# Side-chain edits in a minibinder against cyanobacterial glutathione reductase

The site on this cyanobacterial glutathione reductase posed a mixed chemical problem: a binder had to cover methionine, aliphatic and aromatic side chains while accommodating neighboring charges and backbone polar groups, spread over helices and loops. The starting design was a 63-residue minibinder with three helices.

Target sequence: MSMPVPSRPSGYRLGSGDAPVQIEVFIDLECPFSKKAWPTVLAVANHYESESVAITAHPIVLCDHRQSWDLTKAVVAIAGDDPQRAWQFMSHLYQHQPNYVQDAFDHKTRQDLWRLVSELAAKFDPAWETSDLAQQISDEEGSVASRAKASVRYAISRGVWSTPTIFINGSPVPELESSSTISDWQAVIDPML

Starting binder: SEQRRKLKEMIEFLEDLEKKGKINEYMKKLLKSAKKLNKKEKFDSKEDRKILRQVDFFFFLFN

Structure prediction before any mutation:
Amino acid sequence: MSMPVPSRPSGYRLGSGDAPVQIEVFIDLECPFSKKAWPTVLAVANHYESESVAITAHPIVLCDHRQSWDLTKAVVAIAGDDPQRAWQFMSHLYQHQPNYVQDAFDHKTRQDLWRLVSELAAKFDPAWETSDLAQQISDEEGSVASRAKASVRYAISRGVWSTPTIFINGSPVPELESSSTISDWQAVIDPML
Amino acid sequence: SEQRRKLKEMIEFLEDLEKKGKINEYMKKLLKSAKKLNKKEKFDSKEDRKILRQVDFFFFLFN
């Protein structure tokens, strides 16, 4: 077994890659604290000019979140190479988090999860009817699984153990927590601009 | 057992990384949890299953 170095940073960036403030937010789609933080993360992304602040969202999988792996693969499949679409679908999933957390899935199978995710994807994008999302995420040897593995490997290589975890310009910012307000974020970001 | 074997294999791998100074916070937490679990005679609690799943998932990601 080896520890491969990721070839490229992963995640879904909103804003310019040249922005002087580069934020990374690691989130888990099954994490209640990630869900709690998400509206504020969206508000931060919308508040600043894209040339000043960029935010990359990294959907990852904490090991005790059984449904999170297939949900992460769903984001990869839905987003393709479109970060805006990834953020929109992650928002959609968080709105439905009560339907896929472990309490909801105590007596349900992985096939039940694939059906639920397909239904959520169809509501998100009705034109999706020509795609077989369940087939794409069930294929652990396919390109969707490979890209999702790279994302989770990247989080592990950065030492991320919990979510949400925030870095700004490569440095961890533990002061920003799930309960942090947009004012708390602005207090950190504005001096850097 | 197969679970015990995988657990010991994980500990050996992570201890080797620790020796080389290449262990990060994620790996340190996993190593600590794995060592604590390996001291138990039986893996019978919800917490034990969580650690075993974490070990399995790590192997899945890096194999």
């Amino acid at each position: 077994m080896s520890m491969p170095v990721p070839s490229r940073p992963s995640g879904y960036r909103l804003g310019s890659g040249d922005a002087p403030v580069q934020i990374e937010v690691f989130i888990d789609l099954e994490c209640p604290f990630s869900k709690k933080a998400w509206p504020t993360v969206l508000a931060v992304a919308n508040h600043y000019e894209s040339e000043s602040v960029a935010i990359t969202a990294h959907p990852i999988v904490l090991c005790d979140h059984r449904q999170s792996w297939d949900l992460t693969k769903a984001v990869v499949a839905i987003a393709g190479d479109d970060p805006q679409r990834a953020w929109q679908f992650m928002s959609h999933l968080y709105q439905h988090q009560p339907n896929y957390v472990q309490d909801a899935f105590d007596h349900k199978t992985r096939q039940d999860l694939w059906r639920l995710v397909s239904e959520l994807a169809a509501k998100f994008d009705p034109a999706w009817e020509t795609s077989d999302l369940a087939q794409q995420i069930s294929d652990e040897e396919g390109s969707v699984a490979s890209r999702a593995k790279a994302s989770v490997r990247y989080a592990i290589s950065r030492g991320v153990w919990s979510t949400p975890t925030i870095f700004i310009n490569g440095s961890p910012v533990p002061e920003l927590e799930s309960s942090s307000t947009i004012s708390d974020w602005q207090a950190v970001i504005d001096p850097m601009l | 057992s197969e679970q015990r074997r995988k657990l010991k294999e994980m500990i050996e791998f992570l201890e080797d990384l620790e020796k080389k100074g290449k262990i990060n916070e994620y790996m340190k937490k996993l190593l600590k949890s794995a060592k604590k679990l390996n001291k138990k005679e039986k893996f019978d609690s919800k917490e034990d299953r969580k650690i075993l799943r974490q070990v399995d998932f790590f192997f899945f990601l890096f194999n």

All structures and outcomes were computed, and none was confirmed by experiment. Each step was built on and compared with the best design so far, called the reference.

## 1. Lysine 29 to arginine

Binder Lys29, in helix 2, lay against target Trp161. With arginine there, predicted affinity rose, and the variant became the reference. Arg29 kept the contact, and binder Glu25 also reached the tryptophan. The flat guanidinium group may have covered the indole ring better than lysine could.

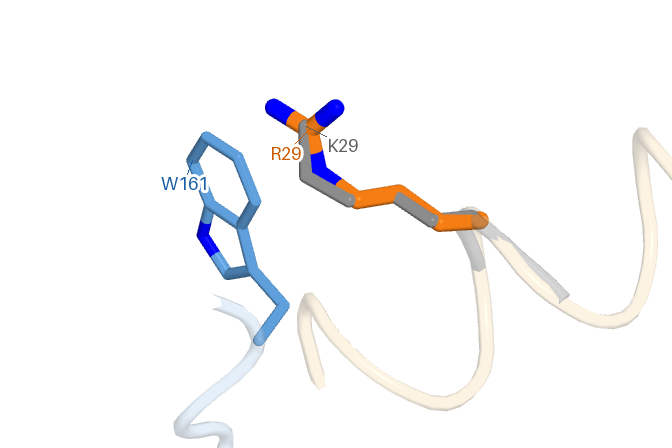
Lysine 29 to arginine beside target Trp161, with the old side chain gray, the new one orange and target residues blue. Dashes in these pictures mark polar contacts in a single prediction; only those that persist from model to model count as bonds in the text.

## 2. Leucine 17 to valine

Binder Leu17, in helix 1, had no lasting contact with the target. Predicted binding was essentially unchanged, and the edit was not kept. Val17 also stayed clear of the target, which probably explained the tolerance, although binder Glu25 lost touch with target Trp161.

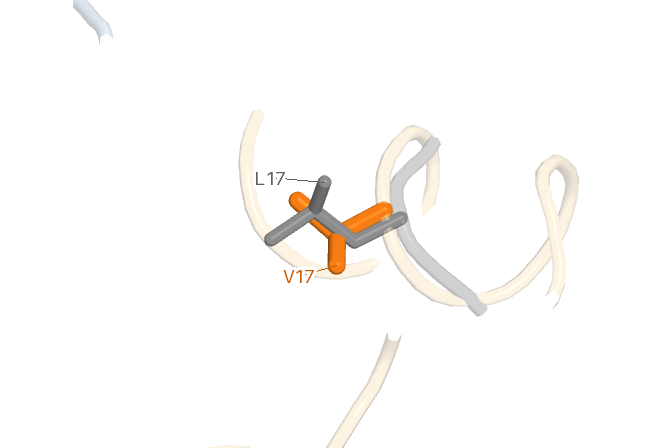
Leucine 17 to valine, with no target residue near enough to draw.

## 3. Leucine 17 to valine and methionine 27 to leucine

The valine edit was paired with one in helix 2, where binder Met27 rested on target Met3. Predicted affinity fell, and the reference stood. Val17 made no contact, and Leu27 only grazed target Ile156. Binder Phe62 lost target Pro4, while binder Phe60 gained a contact with target Glu140 and a backbone hydrogen bond to Lys149. Since valine alone had been neutral, Leu27 or the combination was probably responsible, perhaps through weaker coverage of the target's N-terminus.

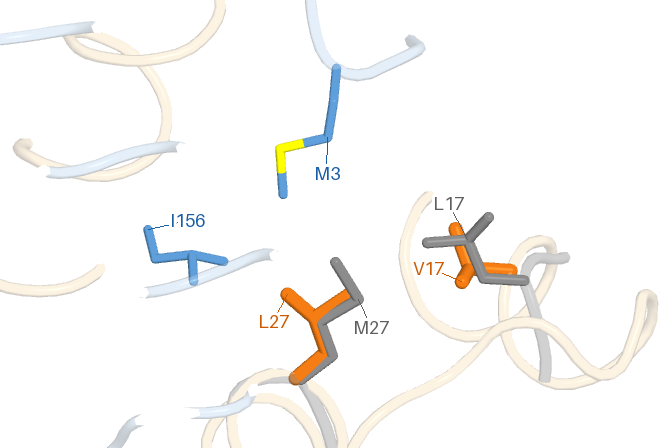
Methionine 27 to leucine and leucine 17 to valine, with target Met3 and Ile156.

## 4. Edits at positions 7, 28, 33 and 57

This step changed leucine 7 to isoleucine, lysine 28 to arginine, serine 33 to glycine and phenylalanine 57 to leucine. Of these binder residues only Phe57, in helix 3, engaged the target, at Val61, Trp69 and Val152.

The result was a predicted gain, and all four edits were carried forward. Leu57 met target Cys63 instead, and the other three remained outside the interface. Binder Phe62 formed a backbone-to-backbone hydrogen bond with target Ser2 but left Met1, and binder Tyr26 left target Val160. The smaller leucine may have let helix 3 settle differently, but no edit could be credited individually.

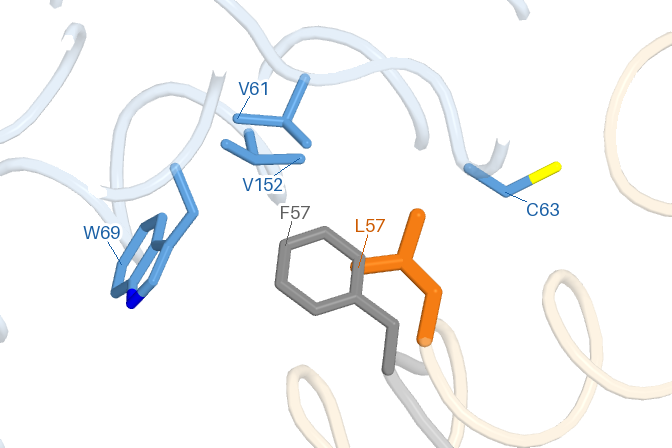
Phenylalanine 57 to leucine, with target Val61, Cys63, Trp69 and Val152.

## 5. Edits at positions 13, 26, 54 and 60

The edits were phenylalanine 13 to isoleucine, tyrosine 26 to phenylalanine, glutamine 54 to leucine and phenylalanine 60 to asparagine. Binder Phe13 had touched target Met1 and Met3, and Tyr26 had covered target Ile156, Gly159 and Trp161. Binder Gln54 had adjoined target Cys63, and Phe60 had met target Trp69 and Lys149.

Predicted binding was far weaker, and the variant was discarded. It could not be placed reliably on the target. Removing two aromatic rings while altering two other interface residues plausibly cost too much fit, though the contributions were inseparable.

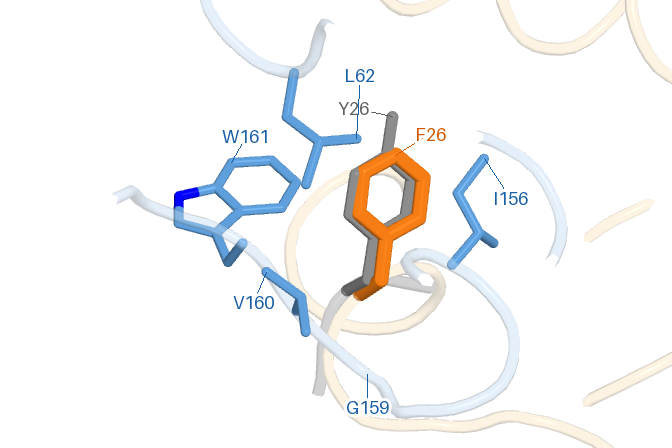
Tyrosine 26 to phenylalanine, with target Leu62, Ile156, Gly159, Val160 and Trp161.

## 6. Methionine 27 to leucine and alanine 34 to serine

Binder Met27 still contacted target Met3, whereas Ala34, also in helix 2, lay outside the interface. The pair was computed to be favorable and entered the reference. Ser34 made no contact, and Leu27, unlike in step 3, held on to target Met3. Leucine's fit may have depended on the surrounding sequence, but the contacts did not explain the gain or show which edit supplied it.

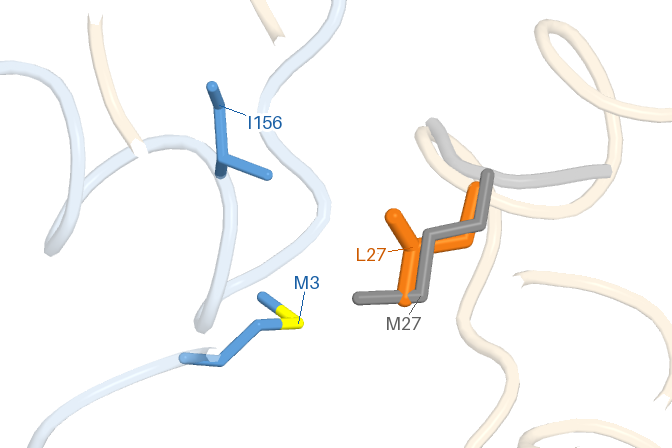
Methionine 27 to leucine, with target Met3 and Ile156.

## 7. Leucine 57 to asparagine

Binder Leu57 sat against target Cys63. Its replacement brought a large predicted loss and was dropped. Asn57 did not engage the target, binder Arg53 lost Cys63 too, and the hydrogen bond between binder Phe62 and target Ser2 disappeared. A polar amide probably could not replace the nonpolar surface that leucine, and phenylalanine before it, had offered.

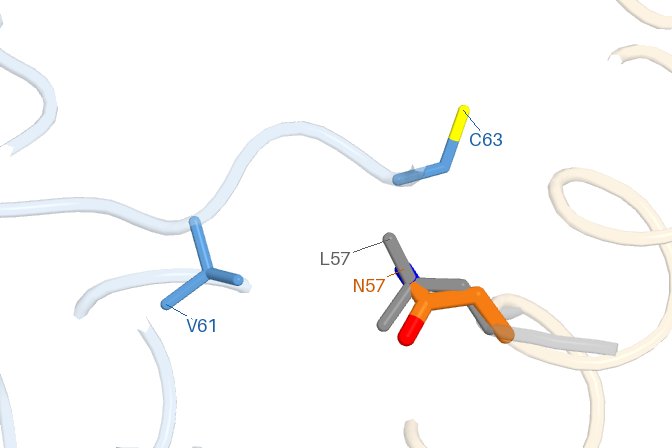
Leucine 57 to asparagine, with target Val61 and Cys63.

## 8. Methionine 10 to valine

Binder Met10, in helix 1, made no persistent contact with the target. Predicted affinity held level, and the reference was retained. Val10 brushed target Met1, apparently too lightly to matter.

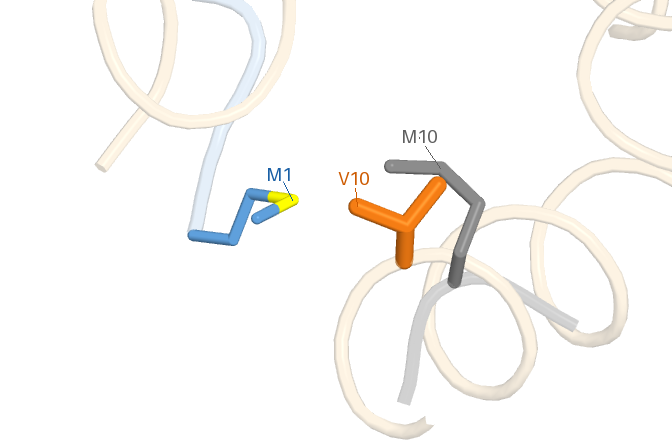
Methionine 10 to valine, with target Met1.

## 9. Asparagine 24 to threonine

Binder Asn24, in the loop before helix 2, hydrogen-bonded to the backbone of target Ile156 and Ser157 and lay against Gly159. Predicted affinity fell sharply, so asparagine stayed. Thr24 only skimmed Ile156 and Ser157, and binder Phe62 touched target Met1 but lost its hydrogen bond to Ser2. Threonine's shorter, branched side chain probably could not reach the backbone groups that the amide had satisfied.

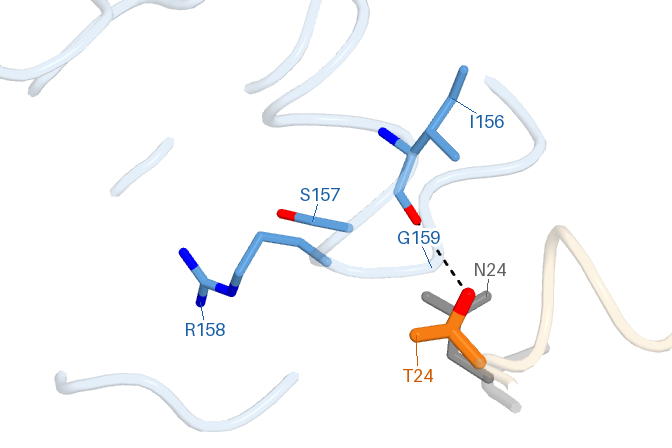
Asparagine 24 to threonine, with target Ile156, Ser157, Arg158 and Gly159.

## 10. Arginine 49 to lysine

Binder Arg49, in helix 3, was not part of the interface. The edit was computed to be neutral and was not adopted. Lys49 likewise made no contact and preserved the charge, a likely reason for the tolerance. Binder Phe62 no longer packed against target Ser2, at no evident cost.

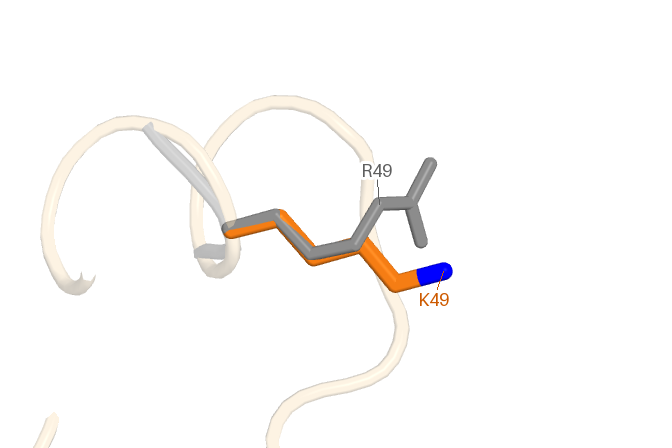
Arginine 49 to lysine, with no target residue within drawing range.

## 11. Arginine 29 to aspartate

Binder Arg29 lay against target Trp161. Aspartate was computed to be unfavorable, and arginine remained. Asp29 lost the contact. Together with step 1, this suggested that the indole ring favored a long, positively charged partner, although length and charge were not tested separately.

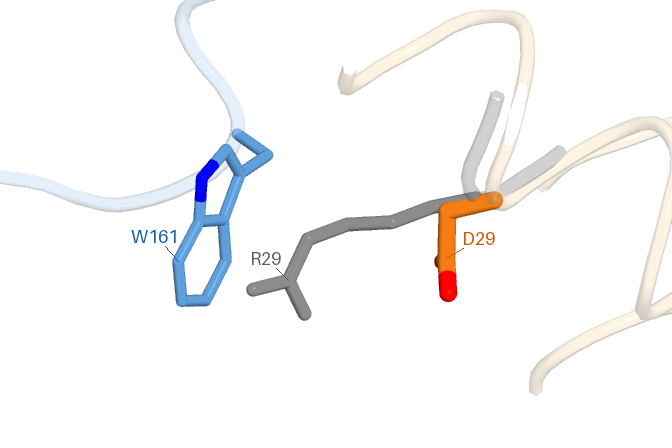
Arginine 29 to aspartate, with target Trp161.

## 12. Isoleucine 51 to threonine and phenylalanine 62 to tyrosine

Both positions were in the binder's helix 3. Ile51 was clear of the target, while Phe62 contacted target Ser2, Met3, Pro4, Arg153 and Ile156 and hydrogen-bonded to Ser2 through its backbone.

Predicted binding was about the same, and neither edit was kept. Thr51 made no contact. Tyr62 lost Ser2 but kept the other partners and hydrogen-bonded to the backbone of target Arg153. The retained ring and the exchange of hydrogen bonds may have balanced the result.

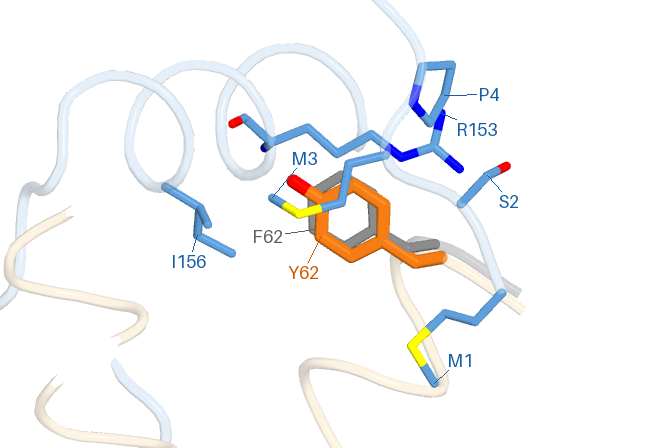
Phenylalanine 62 to tyrosine, with target Met1, Ser2, Met3, Pro4, Arg153 and Ile156.

## 13. Phenylalanine 13 to glutamine and leucine 27 to tryptophan

Binder Phe13 touched target Met1 and Met3, and binder Leu27 shared Met3. Predicted binding became much weaker, and the pair was rejected. Gln13 kept only Met1, and Trp27 met Met1 and Ile156, so both lost Met3. Binder Phe62 gained target Met1 but lost its Ser2 hydrogen bond, while binder Leu57 and Phe59 left target Cys63 and Met1, respectively. The polar glutamine, the bulky tryptophan or both may have disturbed the seating of the target's N-terminus.

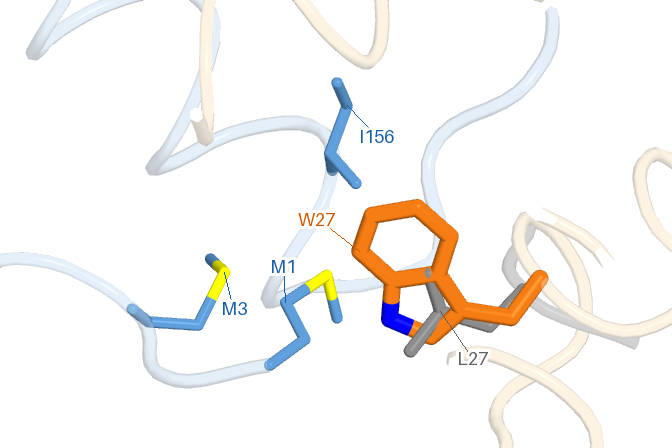
Leucine 27 to tryptophan, with target Met1, Met3 and Ile156.

## 14. Glutamate 9 to valine and phenylalanine 59 to glutamine

Binder Glu9, in helix 1, had no regular target partner, and Phe59, in helix 3, rested on target Met1. There was no appreciable predicted gain or loss, and the reference stood. Val9 and Gln59 each touched Met1 only faintly. The ring at position 59 seemed dispensable, unless valine compensated for its removal.

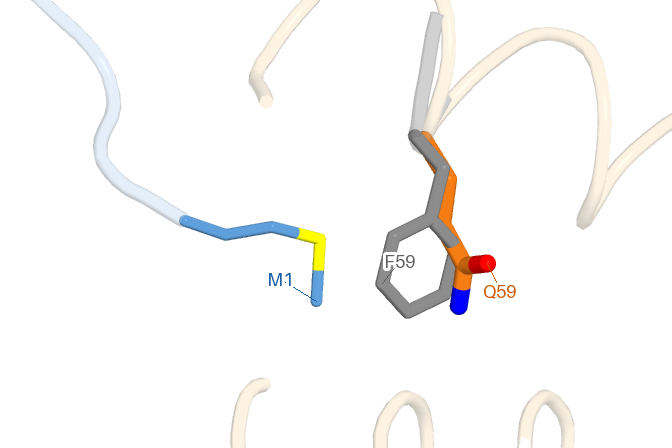
Phenylalanine 59 to glutamine, with target Met1.

## 15. Glutamate 25 to proline and tyrosine 26 to isoleucine

At the start of the binder's helix 2, Glu25 grazed target Gly159, and Tyr26 spanned target Ile156, Gly159 and Trp161. A large predicted loss followed, and the edits were set aside. No dependable binding geometry emerged. Isoleucine may have lacked the ring's broad surface, or proline may have altered the backbone beside binder Asn24.

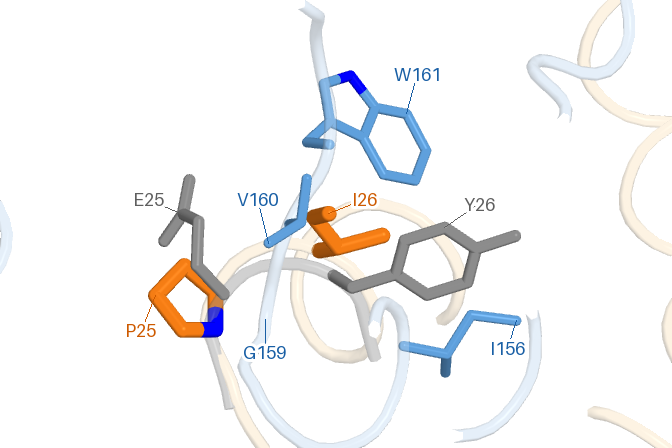
Tyrosine 26 to isoleucine and glutamate 25 to proline, overlaid on the earlier design's pose, with target Ile156, Gly159, Val160 and Trp161.

## 16. Leucine 27 to tyrosine and glutamine 54 to aspartate

Binder Leu27 contacted target Met3, and binder Gln54 contacted target Cys63. The pair was computed to be strongly unfavorable and was not retained. The variant's position on the target was uncertain. Tyrosine may have crowded Met3, or aspartate may have been repelled by target Asp64, next to Cys63.

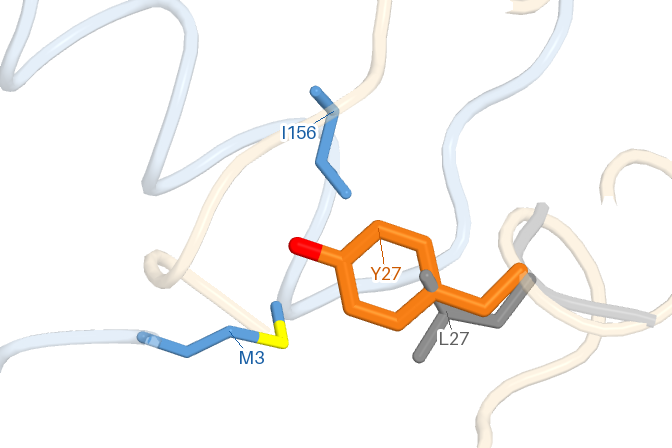
Leucine 27 to tyrosine, overlaid on the earlier design's pose, with target Met3 and Ile156.

## The final design and what the predictions favored

The best design was the reference from step 6, which combined the edits of steps 1, 4 and 6. Its interface was modelled with confidence, and its predicted binding was far stronger than that of the start.

Final binder: SEQRRKIKEMIEFLEDLEKKGKINEYLRRLLKGSKKLNKKEKFDSKEDRKILRQVDLFFFLFN

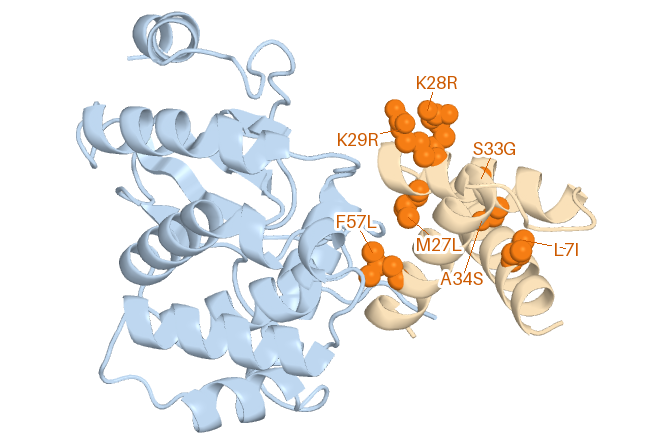
The final complex, with the target pale blue, the binder pale orange and side chains that differ from the start as orange spheres.

Single edits gave the clearest guidance. The predictions favored asparagine at binder position 24, bonding to the backbone of target Ile156 and Ser157; arginine at 29, against target Trp161; and a nonpolar residue such as leucine at 57, against target Cys63. Threonine, aspartate and asparagine, respectively, were the substitutions to avoid.

Combined edits suggested, less firmly, keeping the binder's Phe13 and a medium-sized nonpolar residue at 27 against the target's N-terminal methionines, Tyr26 across target Ile156, Gly159 and Trp161, Gln54 beside target Cys63, and Phe60 against target Trp69 and Lys149. Either phenylalanine or tyrosine served at 62. Binder Lys50 and Arg53 formed salt bridges with target Asp64, and binder Phe58 and Leu61 added nonpolar contacts, but these four were never varied.

Overall, the predictions favored nonpolar packing supported by well-placed hydrogen bonds to the target's backbone. They argued for caution with large aromatics at binder position 27, removal of the ring at 13 or 26, and negative charge near target Asp64.